# Tuning a minibinder against a Rhodospirillaceae cation-binding protein

The surface this binder covers is formed by helices of the target, a cation-binding protein from a Rhodospirillaceae bacterium. It combines a largely hydrophobic patch with a stretch of polar and charged side chains. The binder is a helical miniprotein of 83 residues.

Target sequence: MYLDSKIAQLLHDEHQRTVDLMNRLEEAVTGRQTKTAPANDDAATTALLADMNAELQATTGHHFNFEEDNIFPALTAIGDVAIPYILRQEHDLLRNLSEYLLPVVEKARANGFTAESWAEFCELALELVERQISHIQKEEMGLLPTLSGLFEDDRDGELVMLYAEAS

Starting binder sequence: VEDKREIKKKVKKFKKLLEEFKAKHVKKIMASPKSKPEKYGELDYQFAVLIGKAGLSEEGIKLIDKDIDEELKRLGLLLVFNN

Predicted complex (target, then binder):
């Protein structure tokens, strides 16, 4: 998908990275849904947990805040009320899910998984995959295409700068 | 600020649009080769389009939010991320 808007392209690139991580996560928890947790020194698991820790904090903080502060109001101002309403509700659900999942990830990074924490992680992780992919689909269908004609070049560049500064 | 009569009119319009959408489009979306969360994301997007076509304000959306969830459940389509 090409996008004329720089901020729309930047958000699309972020979405692609998140989808790639969700695919890695899904494969890890569905291909290994046994009673046996991965070893503490497993390199793939170590990398996955580090990436998840960063993603959960960045998504529910910077990415969601930027959209809520700068993007959703712009859609509302042109009369599009339903998309921002639904996406804002989903942000709150994903924030809540991240609040439960982050401590599980942090404990696993420090101490590894027990059988019980692995089962809890798999359940929460599968819910995260399903919710994030559906959420990103809605933004890709209903949010990003609208941005391609909404902002003048100067405003588009300002939004990119704002996104980079809050990072 | 909308009065109650205007909101009820728009909700009635939304329900008509929803019935047409169900008759014509839901089976096509669910038959596509996309993943389950992608299909449900598309259904939710299309419902948002219908809300916009009905002219519903945020107050109007809050009134039908439960109805939308129950209608999807009645169709046998469980929203992965709602509720």
């Amino acid at each position: 998908m090409y996008l004329d808007s720089k901020i729309a392209q930047l958000l699309h690139d972020e979405h692609q990275r998140t989808v790639d991580l969700m695919n890695r996560l899904e494969e890890a928890v569905t291909g290994r849904q046994t009673k046996t947790a991965p070893a503490n020194d497993d390199a793939a698991t170590t990398a996955l947990l580090a990436d998840m820790n960063a993603e959960l904090q960045a998504t529910t903080g910077h990415h969601f805040n930027f959209e809520e502060d700068n993007i959703f109001p712009a859609l509302t101002a042109i009369g599009d009320v339903a998309i921002p309403y639904i996406l804002r509700q989903e942000h709150d659900l994903l924030r809540n899910l991240s609040e439960y999942l982050l401590p599980v990830v942090e404990k696993a990074r420090a101490n590894g998984f027990t059988a019980e924490s692995w089962a809890e992680f798999c359940e929460l992780a599968l819910e995260l995959v399903e919710r994030q992919i559906s959420h990103i689909q809605k933004e890709e269908m209903g949010l990003l295409p609208t941005l391609s004609g909404l902002f003048e070049d100067d405003r588009d560049g300002e939004l990119v700068m704002l996104y980079a500064e809050a990072s | 600020v909308e009065d109650k009569r205007e909101i009820k009119k728009k909700v009635k319009k939304f329900k008509k649009l929803l019935e047409e959408f169900k008759a014509k489009h839901v089976k096509k979306i669910m038959a596509s080769p996309k993943s389950k969360p992608e299909k449900y994301g598309e259904l939710d997007y299309q419902f948002a389009v219908l809300i916009g076509k009905a002219g519903l304000s945020e107050e109007g959306i809050k009134l039908i939010d439960k109805d939308i969830d129950e209608e999807l459940k009645r169709l046998g389509l469980l929203l992965v991320f709602n509720n």

Every structure and binding outcome described here is computed, not measured. Each step mutates the template, meaning the best design so far, and is judged against it.

## Step 1: D44A+Y45F

Q: In binder helix 2, D44 forms a salt bridge with target K138 while lying near the like-charged E90. Binder Y45 rests against target I83, M141 and G142. What follows from D44A+Y45F?

A: Predicted binding is reduced, and the template stays. The variant has no reliably modelled placement. Losing the salt bridge or the tyrosine hydroxyl could be responsible, but the two cannot be separated here.

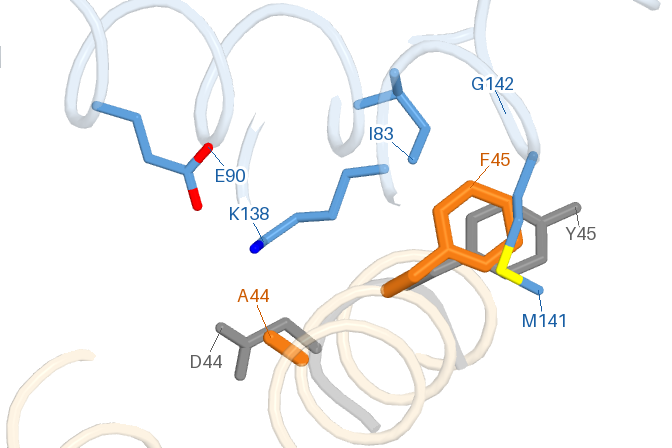
D44A+Y45F overlaid on the template's pose, with old side chains in gray, new ones in orange, and target I83, E90, K138, M141 and G142 in blue. Each close-up shows one of several predicted models, with close polar atoms joined by dashes; a bond that most other predictions lack is treated as absent in the text.

## Step 2: G41Q+V80H

Q: Binder G41, in helix 2, makes a backbone hydrogen bond to target S134, while binder loop residue V80 has no consistent partner. How does G41Q+V80H fare?

A: The pair is predicted to be deleterious and is dropped. No trustworthy binding geometry emerges. Glycine lets a helix approach its partner closely, so glutamine may be too large, although V80H could contribute.

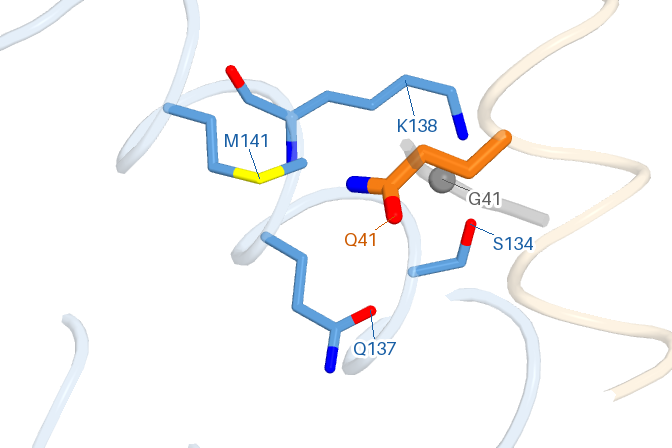
G41Q beside target S134, Q137, K138 and M141.

## Step 3: K34R+A48F

Q: Binder loop residue K34 grazes target Q137, and A48 in binder helix 2 sits against target I83. What does K34R+A48F do?

A: This variant is expected to be a weaker binder and is set aside. Its position on the target is uncertain. K34R preserves the charge, so crowding by the phenylalanine ring seems the likelier cause, though neither mutation is tested alone.

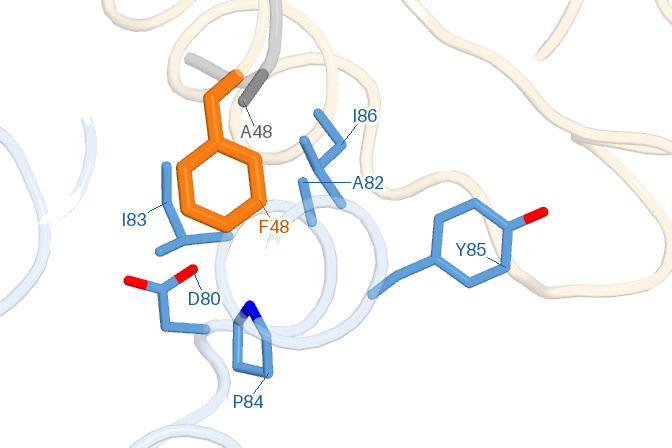
A48F overlaid on the template's pose, near target A82, I83, Y85 and I86.

## Step 4: G41Q+N82W

Q: Binder G41 hydrogen-bonds to target S134, and N82, in the binder's terminal loop, brushes target R131. How does G41Q+N82W compare with the template?

A: It is inferior by the score and is not kept. Again the complex cannot be modelled with confidence. G41Q is shared with step 2, which casts suspicion on the glutamine without isolating it.

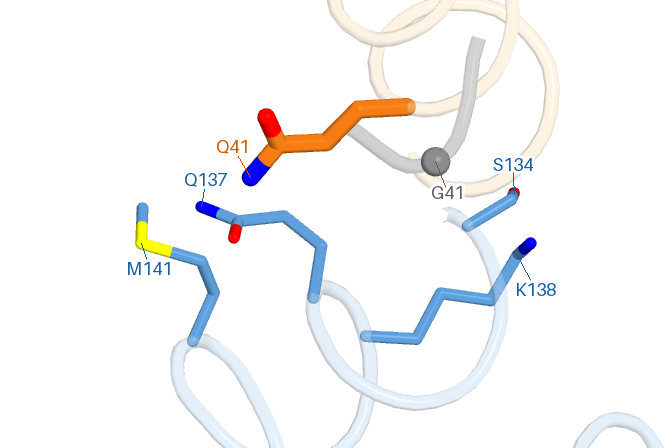
G41Q with target S134, Q137, K138 and M141.

## Step 5: G41E+V80R

Q: G41E+V80R puts a negative charge where the binder backbone meets target S134, and a positive one at a loop position without a steady contact. What is the effect?

A: Predicted binding is reduced, leaving the template as it is. No dependable arrangement is found. Glutamate is about as large as glutamine and may cause similar crowding, but the arginine's share is unknown.

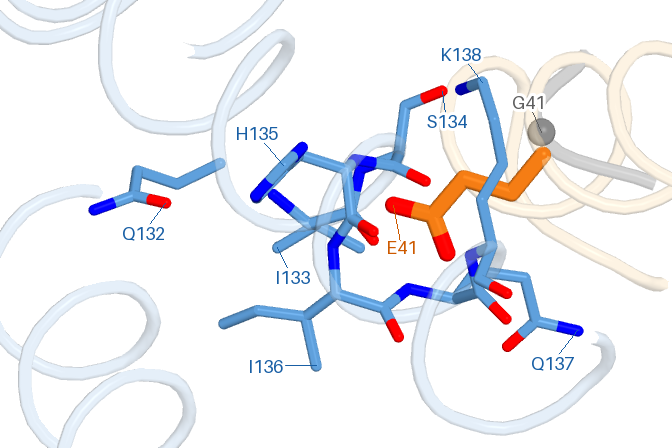
G41E overlaid on the template's pose, alongside target residues Q132 through K138.

## Step 6: G41A

Q: G41A adds a methyl group to the binder residue whose backbone bonds to target S134. What happens?

A: The mutation is predicted to be beneficial and enters the template. Binder A41 nestles against target S134, Q137 and K138. A methyl group probably fills the small space available, and alanine also favors a helix more than glycine does.

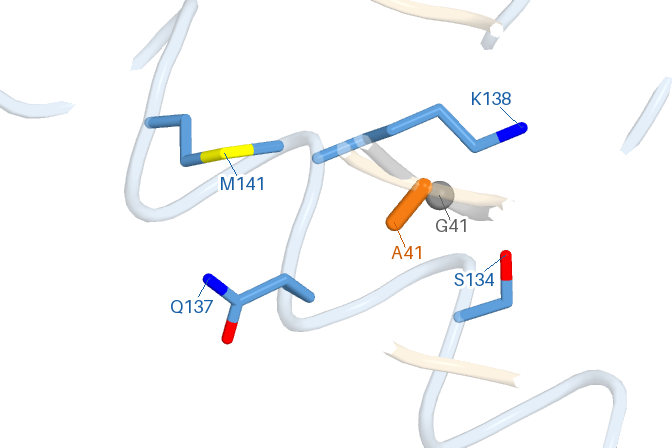
G41A among target S134, Q137, K138 and M141.

## Step 7: D65E+L79F

Q: D65, in binder helix 3, only just reaches target Y85. Binder loop residue L79 lies against target E130 and R131. What comes of D65E+L79F?

A: Predicted binding is improved, and both mutations are carried forward. Binder E65 hydrogen-bonds to target Y85, and binder F79 makes a backbone hydrogen bond to target R131. In the same loop, L78 now meets target E130 and R131, and F81 meets target Y85, while binder P37 loses its packing with target S134. Glutamate's longer reach or a better seated loop could explain the gain.

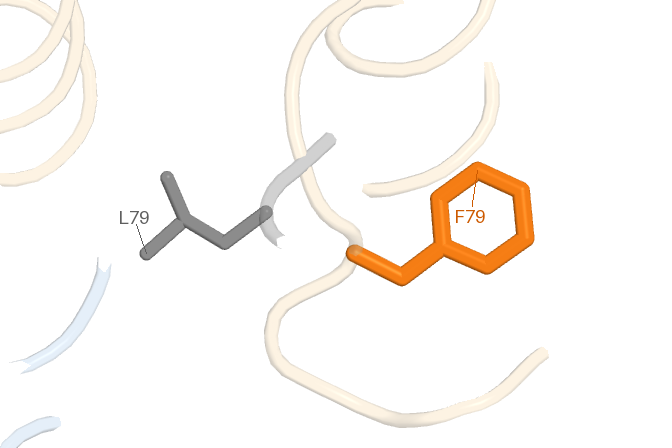
L79F with the earlier binder overlaid on the new pose and no target residue close enough to be drawn.

## Step 8: S57R

Q: S57 lies in a binder loop, in marginal contact with target V81. How does S57R fare?

A: The variant is expected to be a much weaker binder and is discarded. R57 still only skims target V81. Elsewhere, binder L78 leaves target E130 and R131, and binder F79 loses its hydrogen bond, although binder P37 and V80 gain contacts with target S134 and I86, respectively. The local contact does not explain the result; an altered loop may shift how the whole binder sits.

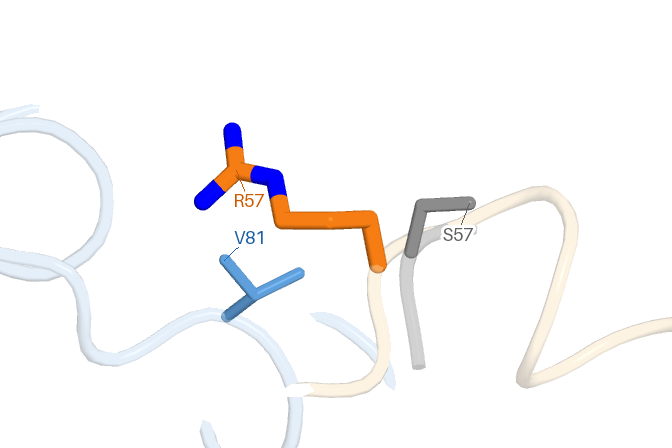
S57R next to target V81.

## Step 9: E65V

Q: Binder E65 hydrogen-bonds to target Y85. What happens when E65V substitutes a short, nonpolar side chain?

A: The variant is superior by the score and becomes the template. V65 hardly reaches target Y85, but binder P37 gains packing and a backbone hydrogen bond with target S134, and binder I61 meets target V81. Binder Y45 loses target I83, and binder L78 loses target E130 and R131. The hydrogen bond to Y85 appears dispensable, and the benefit may come from adjustments elsewhere.

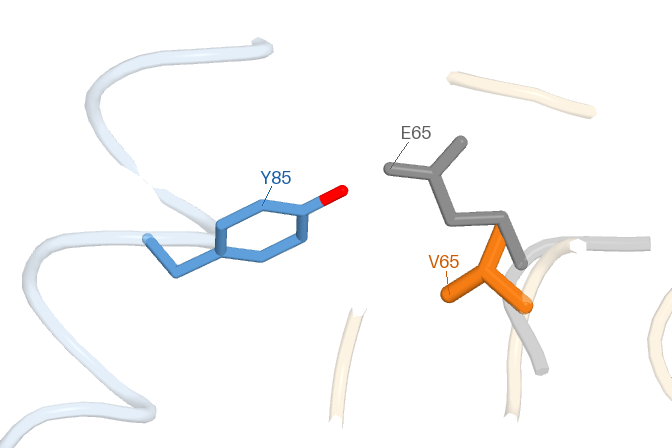
E65V beside target Y85.

## Step 10: Y45H

Q: Binder Y45 now covers target M141 and G142. What does the change of ring in Y45H do?

A: Predicted binding is sharply reduced, so tyrosine stays. The variant cannot be placed reliably. Histidine is smaller and more polar, and probably covers this nonpolar patch less well.

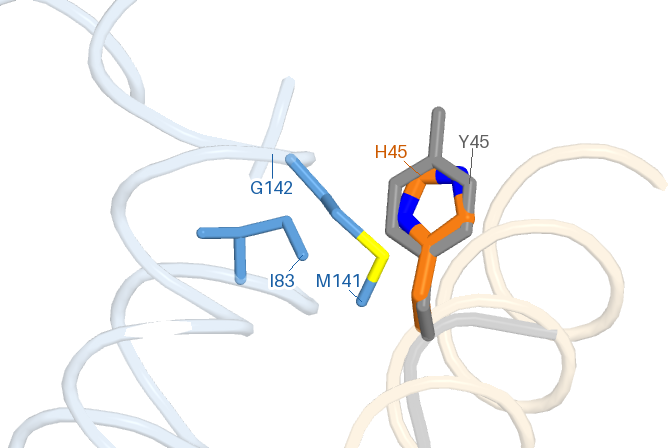
Y45H overlaid on the template's pose, with target I83, M141 and G142.

## Step 11: P37S+F79G

Q: P37 in binder helix 2 contacts target E130, I133 and S134, with a backbone hydrogen bond to S134. Binder F79 contacts target E130, R131 and S134, with a backbone hydrogen bond to R131. What follows from P37S+F79G?

A: The pair is predicted to be strongly deleterious and is rejected. S37 retains only target I133, and G79 only its backbone bond. Binder A41 loses target K138 and binder I61 loses target V81 and A82, while binder Y40, Y45 and L78 gain contacts. Both mutations remove nonpolar surface and add flexibility, so either could be responsible.

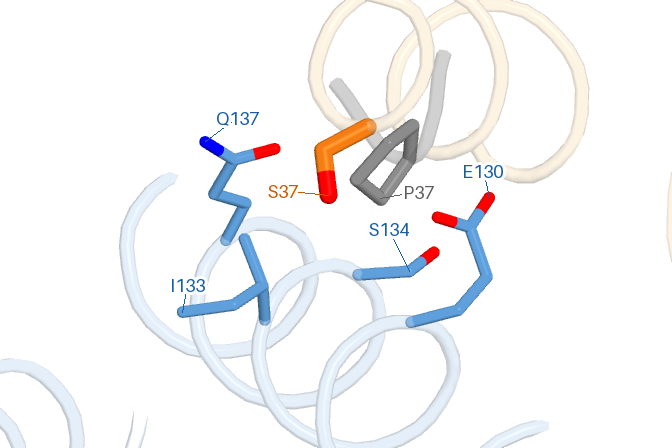
P37S with target E130, I133, S134 and Q137.

## Step 12: E42D+D44L

Q: In binder helix 2, E42 lightly touches target M141, and D44 pairs with target K138 near E90. How does E42D+D44L compare?

A: It is inferior by the score, and the template is retained. The binder adopts a different pose, in which D42 has no steady partner and L44 leans on target I83 and K138. As in step 1, the salt bridge is gone, suggesting that it helps position the helix, though D44 is never mutated alone.

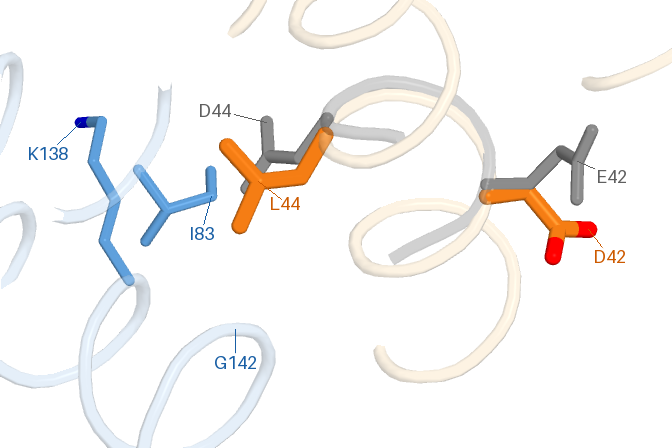
E42D+D44L with the earlier binder overlaid on the new pose, near target I83, K138 and G142.

## Step 13: A41V

Q: Binder A41 fits against target S134, Q137 and K138. What is the effect of A41V?

A: A far weaker binder is expected, so alanine remains. The pose changes, and V41 contacts target I83 instead. The branched side chain probably cannot fit where a methyl group does.

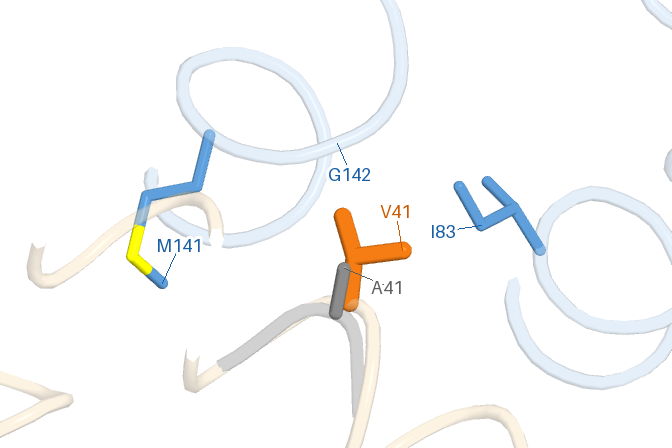
A41V with the earlier binder overlaid on the new pose, near target I83, M141 and G142.

## Step 14: Y40Q+V65E

Q: Y40 in binder helix 2 has a glancing contact with target S134, as binder V65 does with target Y85. What does Y40Q+V65E bring?

A: Predicted binding is improved, and this becomes the template. Q40 settles against target S134, while E65 lies against target Y85 and hydrogen-bonds to it. Binder Y45 and L78 recover the contacts lost in step 9. Binder P37 gives up target E130 and its backbone bond, and binder A41 loses target K138.

Because V65E reverses step 9, this design differs from that of step 7 only by Y40Q, which earns the credit for the gain over that design. A flexible, polar glutamine may suit the target serine better than a bulky ring.

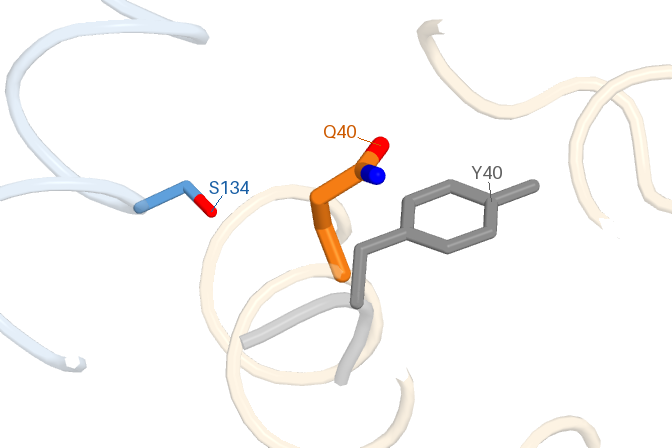
Y40Q beside target S134.

## Step 15: A41E

Q: Binder A41 now touches target S134 and Q137, with the target's positively charged K138 nearby. How does A41E fare?

A: It is predicted to be highly deleterious and is not adopted. No credible placement is found. Glutamate's size, and perhaps burial of its charge, seems to outweigh any attraction to the lysine, in line with the other large residues tried here.

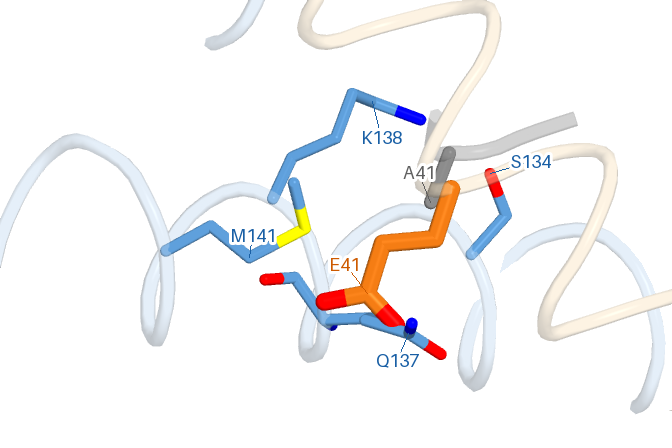
A41E overlaid on the template's pose, with target S134, Q137, K138 and M141.

## Step 16: Q40R+I51A

Q: In binder helix 2, Q40 rests on target S134 and I51 on target A82. What results from Q40R+I51A?

A: The variant is expected to be a weaker binder, and the template stands. R40 lies near the like-charged target K138, and A51 scarcely reaches target A82. Binder P37 and I61 gain contacts, but binder L78 loses target E130 and R131, and binder F79 loses target L93. Charge repulsion and lost hydrophobic contact are both plausible causes.

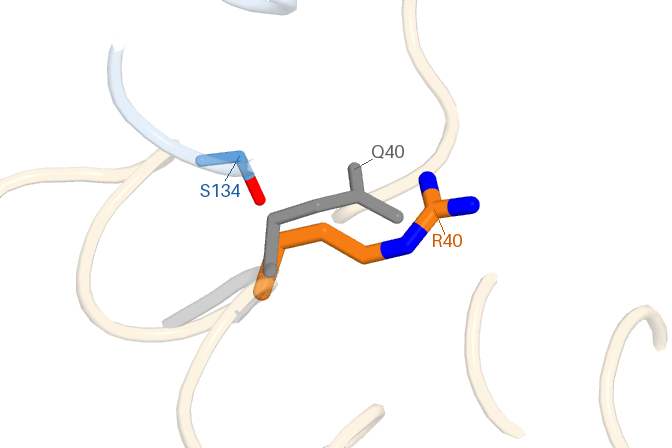
Q40R next to target S134.

## The design with Y40Q+G41A+D65E+L79F

The best design overall comes from step 14. It is far superior to the start by the score, and its interface is predicted with confidence.

Final binder sequence: VEDKREIKKKVKKFKKLLEEFKAKHVKKIMASPKSKPEKQAELDYQFAVLIGKAGLSEEGIKLIEKDIDEELKRLGLLFVFNN

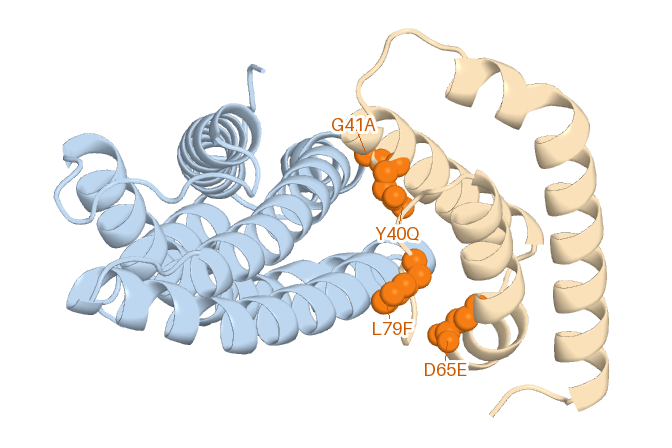
The whole final complex, with the target in pale blue, the binder in pale orange, and side chains that differ from the start as orange spheres.

## What this target wants from a binder

The predictions favor a binder whose helix 2 lies close against target S134 and Q137, with alanine at binder position 41 and glutamine at 40. They also favor keeping binder Y45 over target I83, M141 and G142. Paired mutations give more tentative support for proline at binder position 37, an acidic residue at 44 facing target K138, a small one at 48, and a larger hydrophobic one at 51.

Binder helix 3 meets target Y85 through E58, I61 and E65, although valine also serves at 65. The binder's terminal loop supplies large nonpolar residues: L78 against target E130 and R131, F79 against target L93, and F81 against target Y85, I86 and Q89. Binder K36 adds a salt bridge to target E130 that no step tests.

The predictions argue most clearly against valine or glutamate at binder position 41, and probably anything larger than alanine there, as well as histidine at 45 and arginine at 57. Less certainly, they disfavor a positive charge at 40 and trimming the side chains at 37 and 79.